A tryptophan on one of the target's helices was the most distinctive residue of the site, where it lay among leucines beside a β-strand available for pairing. The target was a bacterial protein containing a putative restriction endonuclease domain, and the binder was an 82-residue minibinder.

Target sequence: MQWSDVISDPSLGNLPYNIELDARGKILMSPASNRHAIQQARLVRLLVEWLDTGEIASECSIGTHQGVKVTDVAWMSTAFLGRHGDTTPYPQAPELCIEILSP

Starting binder sequence: NEIEVEEEGDRLRYTFNLGSDDEDNIRIIIQFDKPDGYEELIRKQVKKIFKNGAYELEDDSSYESLEDLLKAFIQLLADYLK

Computed backbone of the complex, before any changes:
């Protein structure tokens, strides 16, 4: 399965799960909690307060040789955005990636 | 709290793993495409942050220490990410 298949499938967009792909193209789902969502939003706010340039994304998809990872919060420089434009997933990780890990 | 440094071609990757005994952990991954001179400066500044302060994530009460860590990293990176 390719990432374009995942993002175009409306049945996947309404689930309360975070979705990634592994290296074999299998869908990985993890439950989304409100605690995780609140922490993610707080990190976005902190980055907005401290970084004047570039862009900040939540749930940023990144293509890797190990599949498609979706980072909780990302900051992308203007140069990065110039190189990769409006692509999904990005073919390269942004300069700053933050993941919130549950026990 | 731990720092891991890896090289991937022309990039340096710094991975910071912040954890508590029984709550959410945060992984911060910073990747640089800068020339070699910037890599050395960034390594020195990262060591200064960890040497000057230890950050410990606790339950919900740990957000202030995470903010201090993120502020230090963002201040470090602002000069190099412009």
């Amino acid at each position: 399965m390719q990432w374009s298949d995942v993002i175009s499938d409306p049945s996947l967009g309404n689930l309360p799960y975070n979705i990634e792909l592994d290296a074999r193209g299998k869908i990985l789902m993890s439950p989304a909690s409100n605690r995780h969502a609140i922490q993610q939003a707080r990190l976005v706010r902190l980055l907005v307060e401290w970084l004047d340039t570039g862009e900040i994304a939540s749930e940023c998809s990144i293509g890797t040789h190990q599949g498609v990872k979706v980072t909780d919060v990302a900051w992308m420089s203007t140069a990065f955005l110039g190189r990769h434009g409006d692509t999904t997933p990005y073919p390269q990780a942004p300069e700053l990636c933050i993941e919130i890990l549950s026990p | 709290n731990e720092i891991e440094v890896e090289e991937e071609g022309d990039r340096l990757r710094y991975t910071f793993n912040l954890g508590s005994d029984d709550e959410d952990n945060i992984r911060i991954i910073i990747q640089f495409d800068k020339p070699d001179g910037y890599e050395e400066l960034i390594r020195k500044q990262v060591k200064k942050i960890f040497k000057n302060g230890a950050y410990e994530l606790e339950d919900d009460s740990s957000y202030e220490s995470l903010e201090d860590l993120l502020k230090a990293f963002i201040q470090l990176l602002a000069d190099y990410l412009k």

All structures and binding effects described here were computed and would need confirmation by experiment.

In the starting model, the binder's third strand paired with the target, N25, R27, I29 and Q31 forming backbone hydrogen bonds to target L101, E99, C97 and E95, respectively. The binder's second helix lay against target R42, L43, L46, L47 and the tryptophan, W50. Each mutant was made from the current lead, initially this starting design, and compared with it.

Under L81M, interaction with the target was predicted to be essentially unaffected. Leucine, in the binder's terminal loop, had rested on target W75. The more flexible methionine only grazed W75 and S77, but binder L77 gained contact with W75, perhaps compensating. The substitution was not kept.

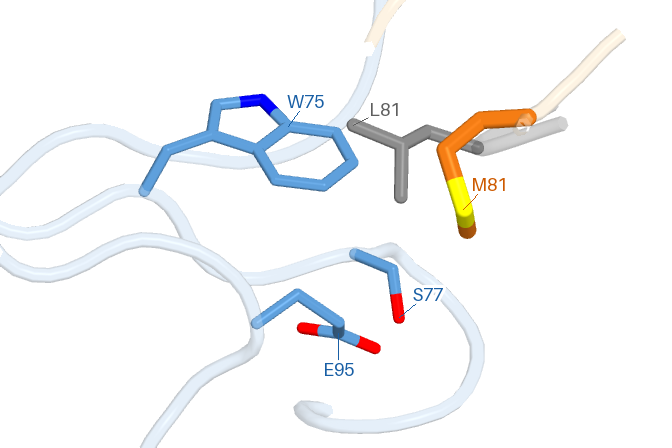
L81M beside target W75, S77 and E95, with the old side chain gray, the new one orange and target residues blue. Only one of the repeated predictions is pictured each time, with dashes for its possible hydrogen bonds; a bond that most other predictions lack is treated as absent in the text.

For the mutant combining R11Q, E23A, R27K and D60T, expected binding was weaker than the current lead's. Binder R11 had hydrogen-bonded to the backbone of target A93, and binder R27 had formed a salt bridge with target E99, whereas the two acidic residues made little or no contact. Losing the arginines was a plausible cause, but the mutant could not be placed reliably on the target.

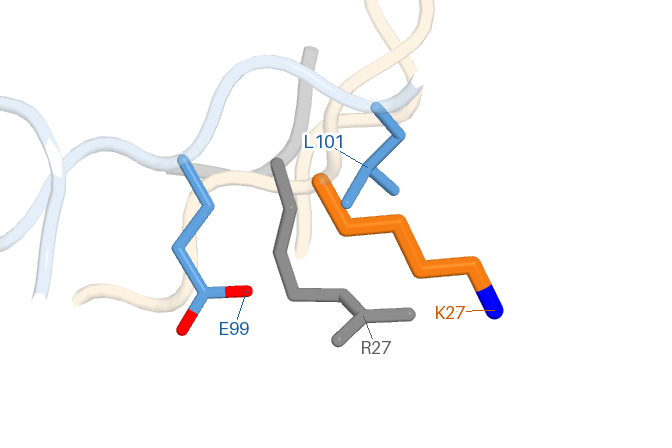
R27K superimposed on the earlier pose, near target E99 and L101.

The binder was next altered by N25L, and its modelled grip stayed much as it was. Leucine preserved the backbone hydrogen bond to target L101 and added nonpolar contact with it, while binder E67 lost its salt bridge to target R42. Gain and loss may have cancelled, and the current lead was retained.

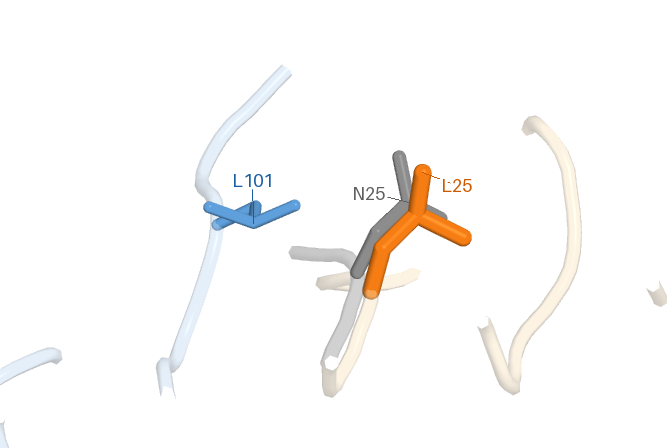
N25L beside target L101.

With I28Y applied, predicted binding was reduced. The isoleucine, on the pairing strand, had sat against target I98, and the mutant had no dependable bound arrangement. A larger ring with a polar hydroxyl may have fitted this nonpolar spot poorly.

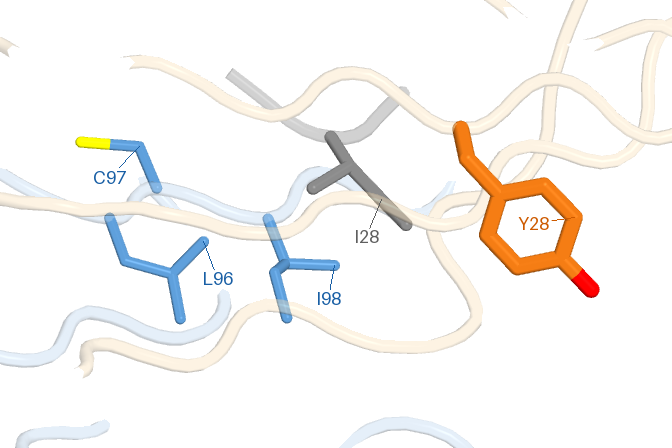
I28Y superimposed on the earlier pose, near target L96, C97 and I98.

Against the target, the I26E form performed worse than the current lead in the predictions. This strand residue had leaned on target L43, and with glutamate the binder's placement became uncertain. The likely penalty was that of bringing a charge against a hydrophobic surface.

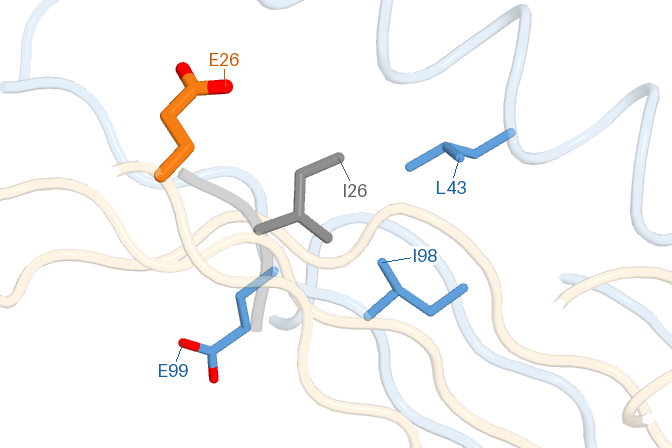
I26E superimposed on the earlier pose, near target L43, I98 and E99.

Computed binding, given D22E, I28F, Y63L and L66I, stayed about level. Phenylalanine gave up the isoleucine's contact with target I98 and merely brushed E99, I100 and L101. On the binder's helix, L63 engaged target Q39 and R42, where tyrosine had made no lasting contact, and I66 skimmed Q39; loop residue E22 stayed clear. A gain on the helix may have offset a loss on the strand, and none of the substitutions was carried forward.

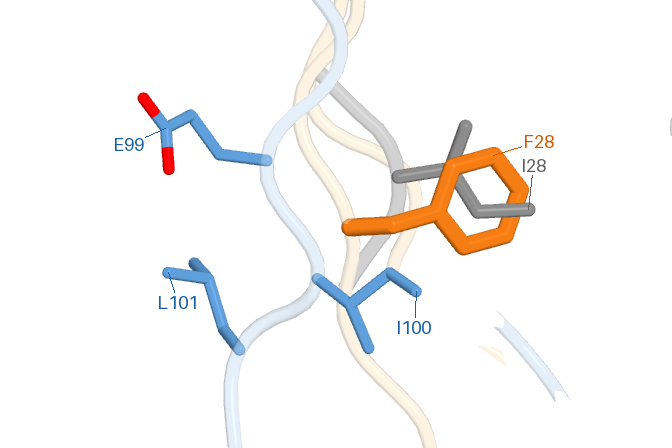
I28F near target E99, I100 and L101, with the old binder superimposed on the new pose.

Under I30V, the modelled interaction was neither favoured nor disfavoured. Shortening this strand residue reduced its packing against target L96 to a light touch, and binder R11 lost contact with target Q92. The smaller hydrophobe was apparently tolerated, but isoleucine was retained.

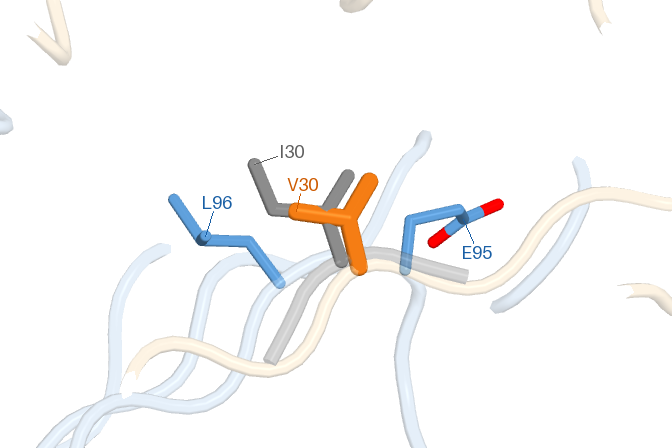
I30V beside target E95 and L96.

For N25T, binding was expected to be weaker than the current lead's. Asparagine had bonded to target L101 through its backbone, which threonine could in principle also do. No convincing complex emerged, and the contacts did not explain the decline.

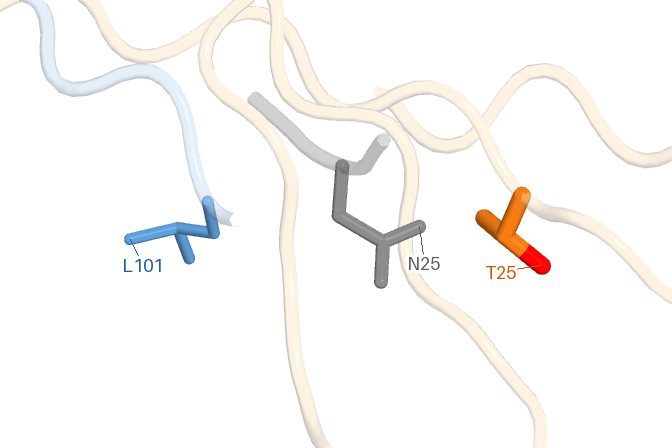
N25T superimposed on the earlier pose, near target L101.

Altering the binder by D22P, R27Q, K71E and L81A left its predicted grip about the same. The pose shifted, and binder Q27 bonded to the backbone of target L101 in place of E99, without the former salt bridge. Binder I29 gained a backbone bond to E99, while binder N25 lost its own to L101, suggesting a slip in strand register. Binder E71 lay against target L46 and W50 but near the like charge of E49. Binder A81 still reached target W75, and the proline grazed target P103. This arrangement was not adopted.

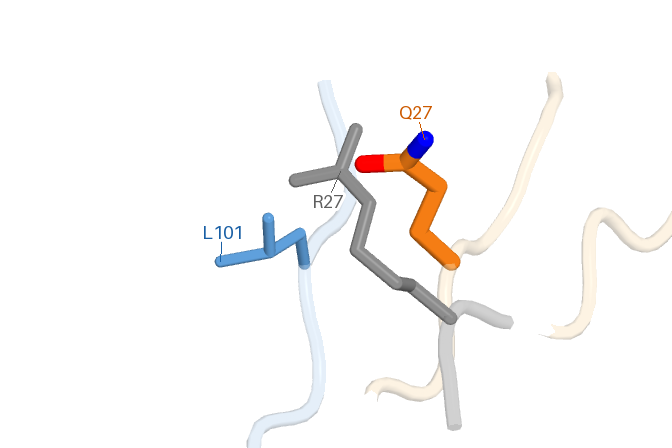
R27Q near target L101, with the old binder superimposed on the new pose.

With D24E, L66R, L70W and L81R applied, computed binding was reduced. Binder D24 had formed a salt bridge with target R35, and binder L70 and L81 had covered target L43 and W75. A bulky tryptophan and new charges might have disrupted the nonpolar face, although without a reliable pose or separate mutants the cause remained open.

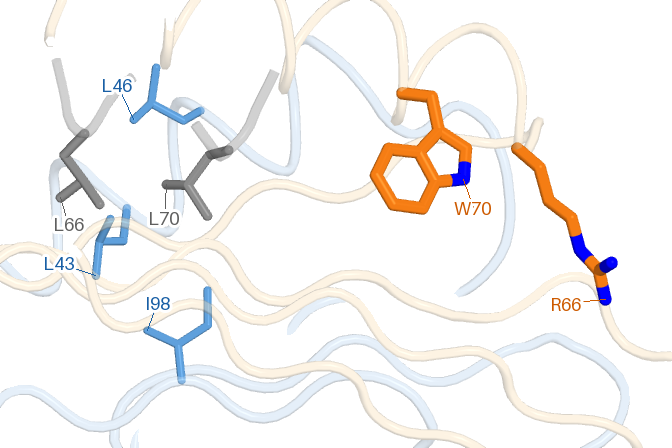
L70W and L66R superimposed on the earlier pose, near target L43, L46 and I98.

The form carrying R11H, D22L, E23A and K71Q was predicted to perform worse than the current lead. The long side chains of binder R11 and K71 had lain against target Q92 and W50, respectively, while the two loop residues contributed little. Shorter replacements may have served less well, but their contacts could not be established.

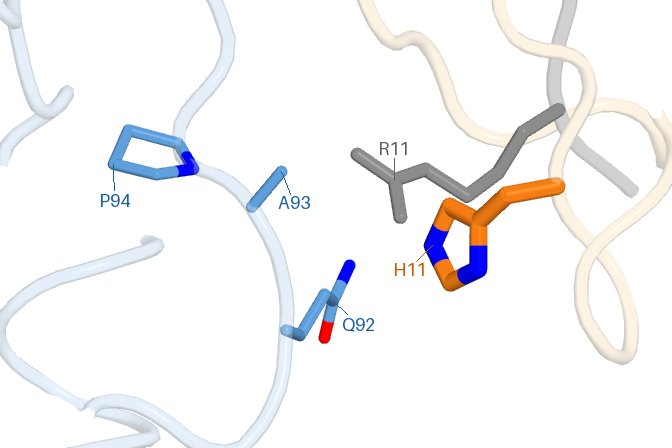
R11H near target Q92, A93 and P94.

Modelled binding, given I26K, dropped. Like glutamate, lysine replaced a hydrophobic partner of target L43 and left no well-defined complex. That both charges fared poorly suggested a need for nonpolar character here.

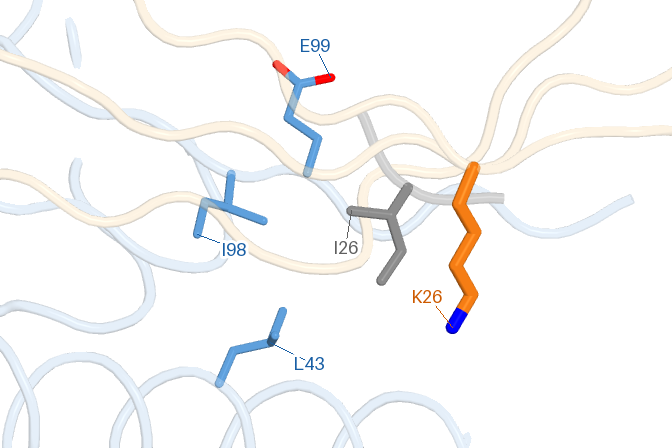
I26K superimposed on the earlier pose, near target L43, I98 and E99.

Under D22K, I26D, R27L and L66I, interaction was predicted to be disfavoured. Binder positions 22 and 66 had made no stable contact, but aspartate again put a charge in the position facing target L43, and leucine could not reproduce the salt bridge to target E99. Either could have contributed, and the binding mode was unresolved.

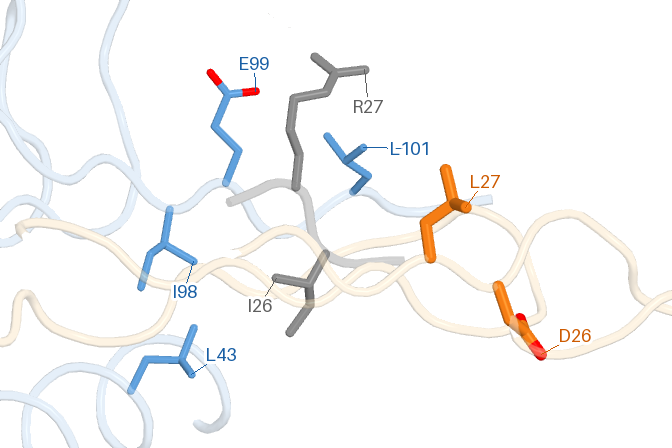
R27L and I26D superimposed on the earlier pose, near target L43, I98, E99 and L101.

For L77F, expected binding was far stronger than the current lead's. Neither leucine nor phenylalanine at this helical position touched the target consistently, but other contacts changed. Binder L70 gained target W50 and I98, binder I74 exchanged target L47 for L96, and binder I28 lost I98. The larger ring probably acted indirectly, adjusting how the helix sat on the hydrophobic surface. This mutant became the current lead.

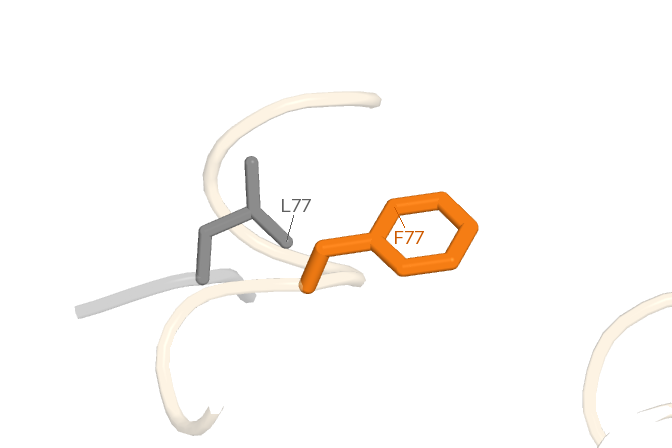
L77F, with no target residue close enough to be drawn.

The new lead was altered by D24P, N25T, Y63W and E67K, and its predicted grip tightened. Where tyrosine had made no lasting contact, binder W63 spread across target R42, L43 and L46, a surface suited to a broad ring. Binder K67 gave up the glutamate's salt bridge to R42 and lay along target L46 and W50. In the loop, proline traded the aspartate's contacts with target R35, Q39 and I100 for packing against L101. Binder T25, unfavourable alone in the starting design, preserved the backbone bond to L101. Added nonpolar contact may have outweighed the lost salt bridges, though no single substitution could be credited. All four were carried forward.

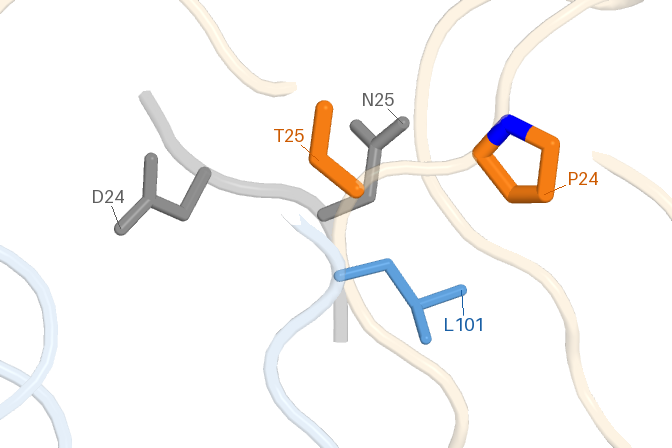
D24P and N25T near target L101, with the old binder superimposed on the new pose.

With R27K applied, computed binding was greatly reduced. Lysine kept the charge and the backbone bond to target E99, but lost the salt bridge and the packing against E99 and L101. Binder I29 and I74 also lost packing with target C97 and L96, although binder I28 and W63 gained contacts. In this pose, arginine's reach and flat guanidinium group seemed to matter beyond charge alone, and it was retained.

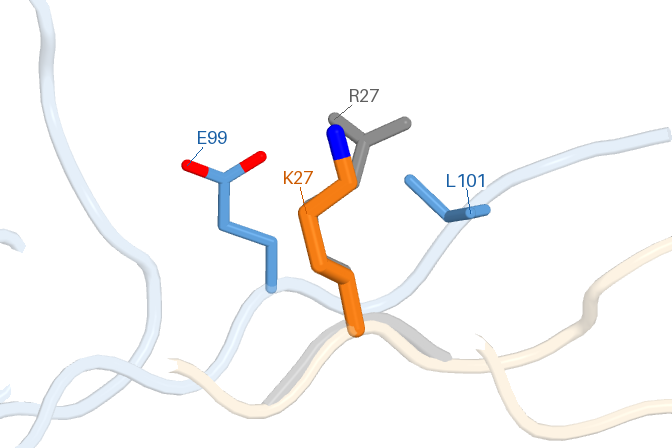
R27K beside target E99 and L101.

Against the target, the form with I30V, Y55D, A78L and L81F performed far worse than the current lead in the modelling. Binder V30 scarcely reached target L96, and binder F81 lost the leucine's hold on target W75 and E95. New contacts from binder L78 to target L51 and binder E23 to target P103 evidently did not compensate, while binder D55 remained off the interface. Since I30V had been tolerated earlier, the other substitutions or their combination were likelier causes.

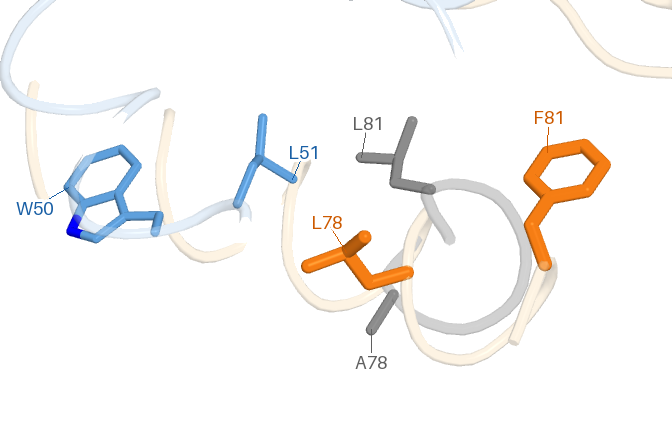
L81F and A78L with target W50 and L51, the old binder superimposed on the new pose.

The best design therefore carried D24P, N25T, Y63W, E67K and L77F. It was predicted to bind far better than the starting design, with a confidently modelled interface.

Final binder sequence: NEIEVEEEGDRLRYTFNLGSDDEPTIRIIIQFDKPDGYEELIRKQVKKIFKNGAYELEDDSSWESLKDLLKAFIQLFADYLK

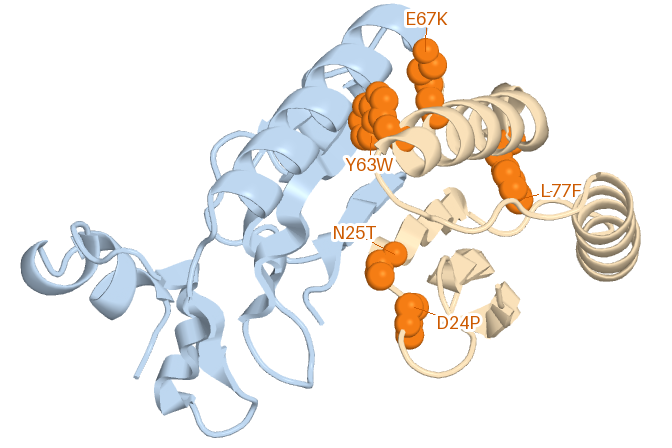
The final complex, with the target pale blue, the binder pale orange and side chains that differ from the start as orange spheres.

Overall, the predictions favoured a binder strand paired through positions 25, 27, 29 and 31 with the target backbone from L101 to E95. That strand did best with arginine at 27 for target E99 and nonpolar side chains at 26 and 30, supported by binder R11 at target Q92 and A93. On the binder's helix, the favoured design covered the target surface around L46, W50, L96 and I98 with tryptophan at 63, long lysine chains at 67 and 71, and aliphatic residues at 70 and 74. Phenylalanine at 77 helped without steady contact of its own, and leucine at 81 met target W75. The predictions argued against a charge at binder position 26, lysine at 27 and tyrosine at 28, and against threonine at 25 as a lone change to the starting design. Arginine or phenylalanine at 81 and tryptophan at 70 were also suspect, though only on the evidence of combined substitutions.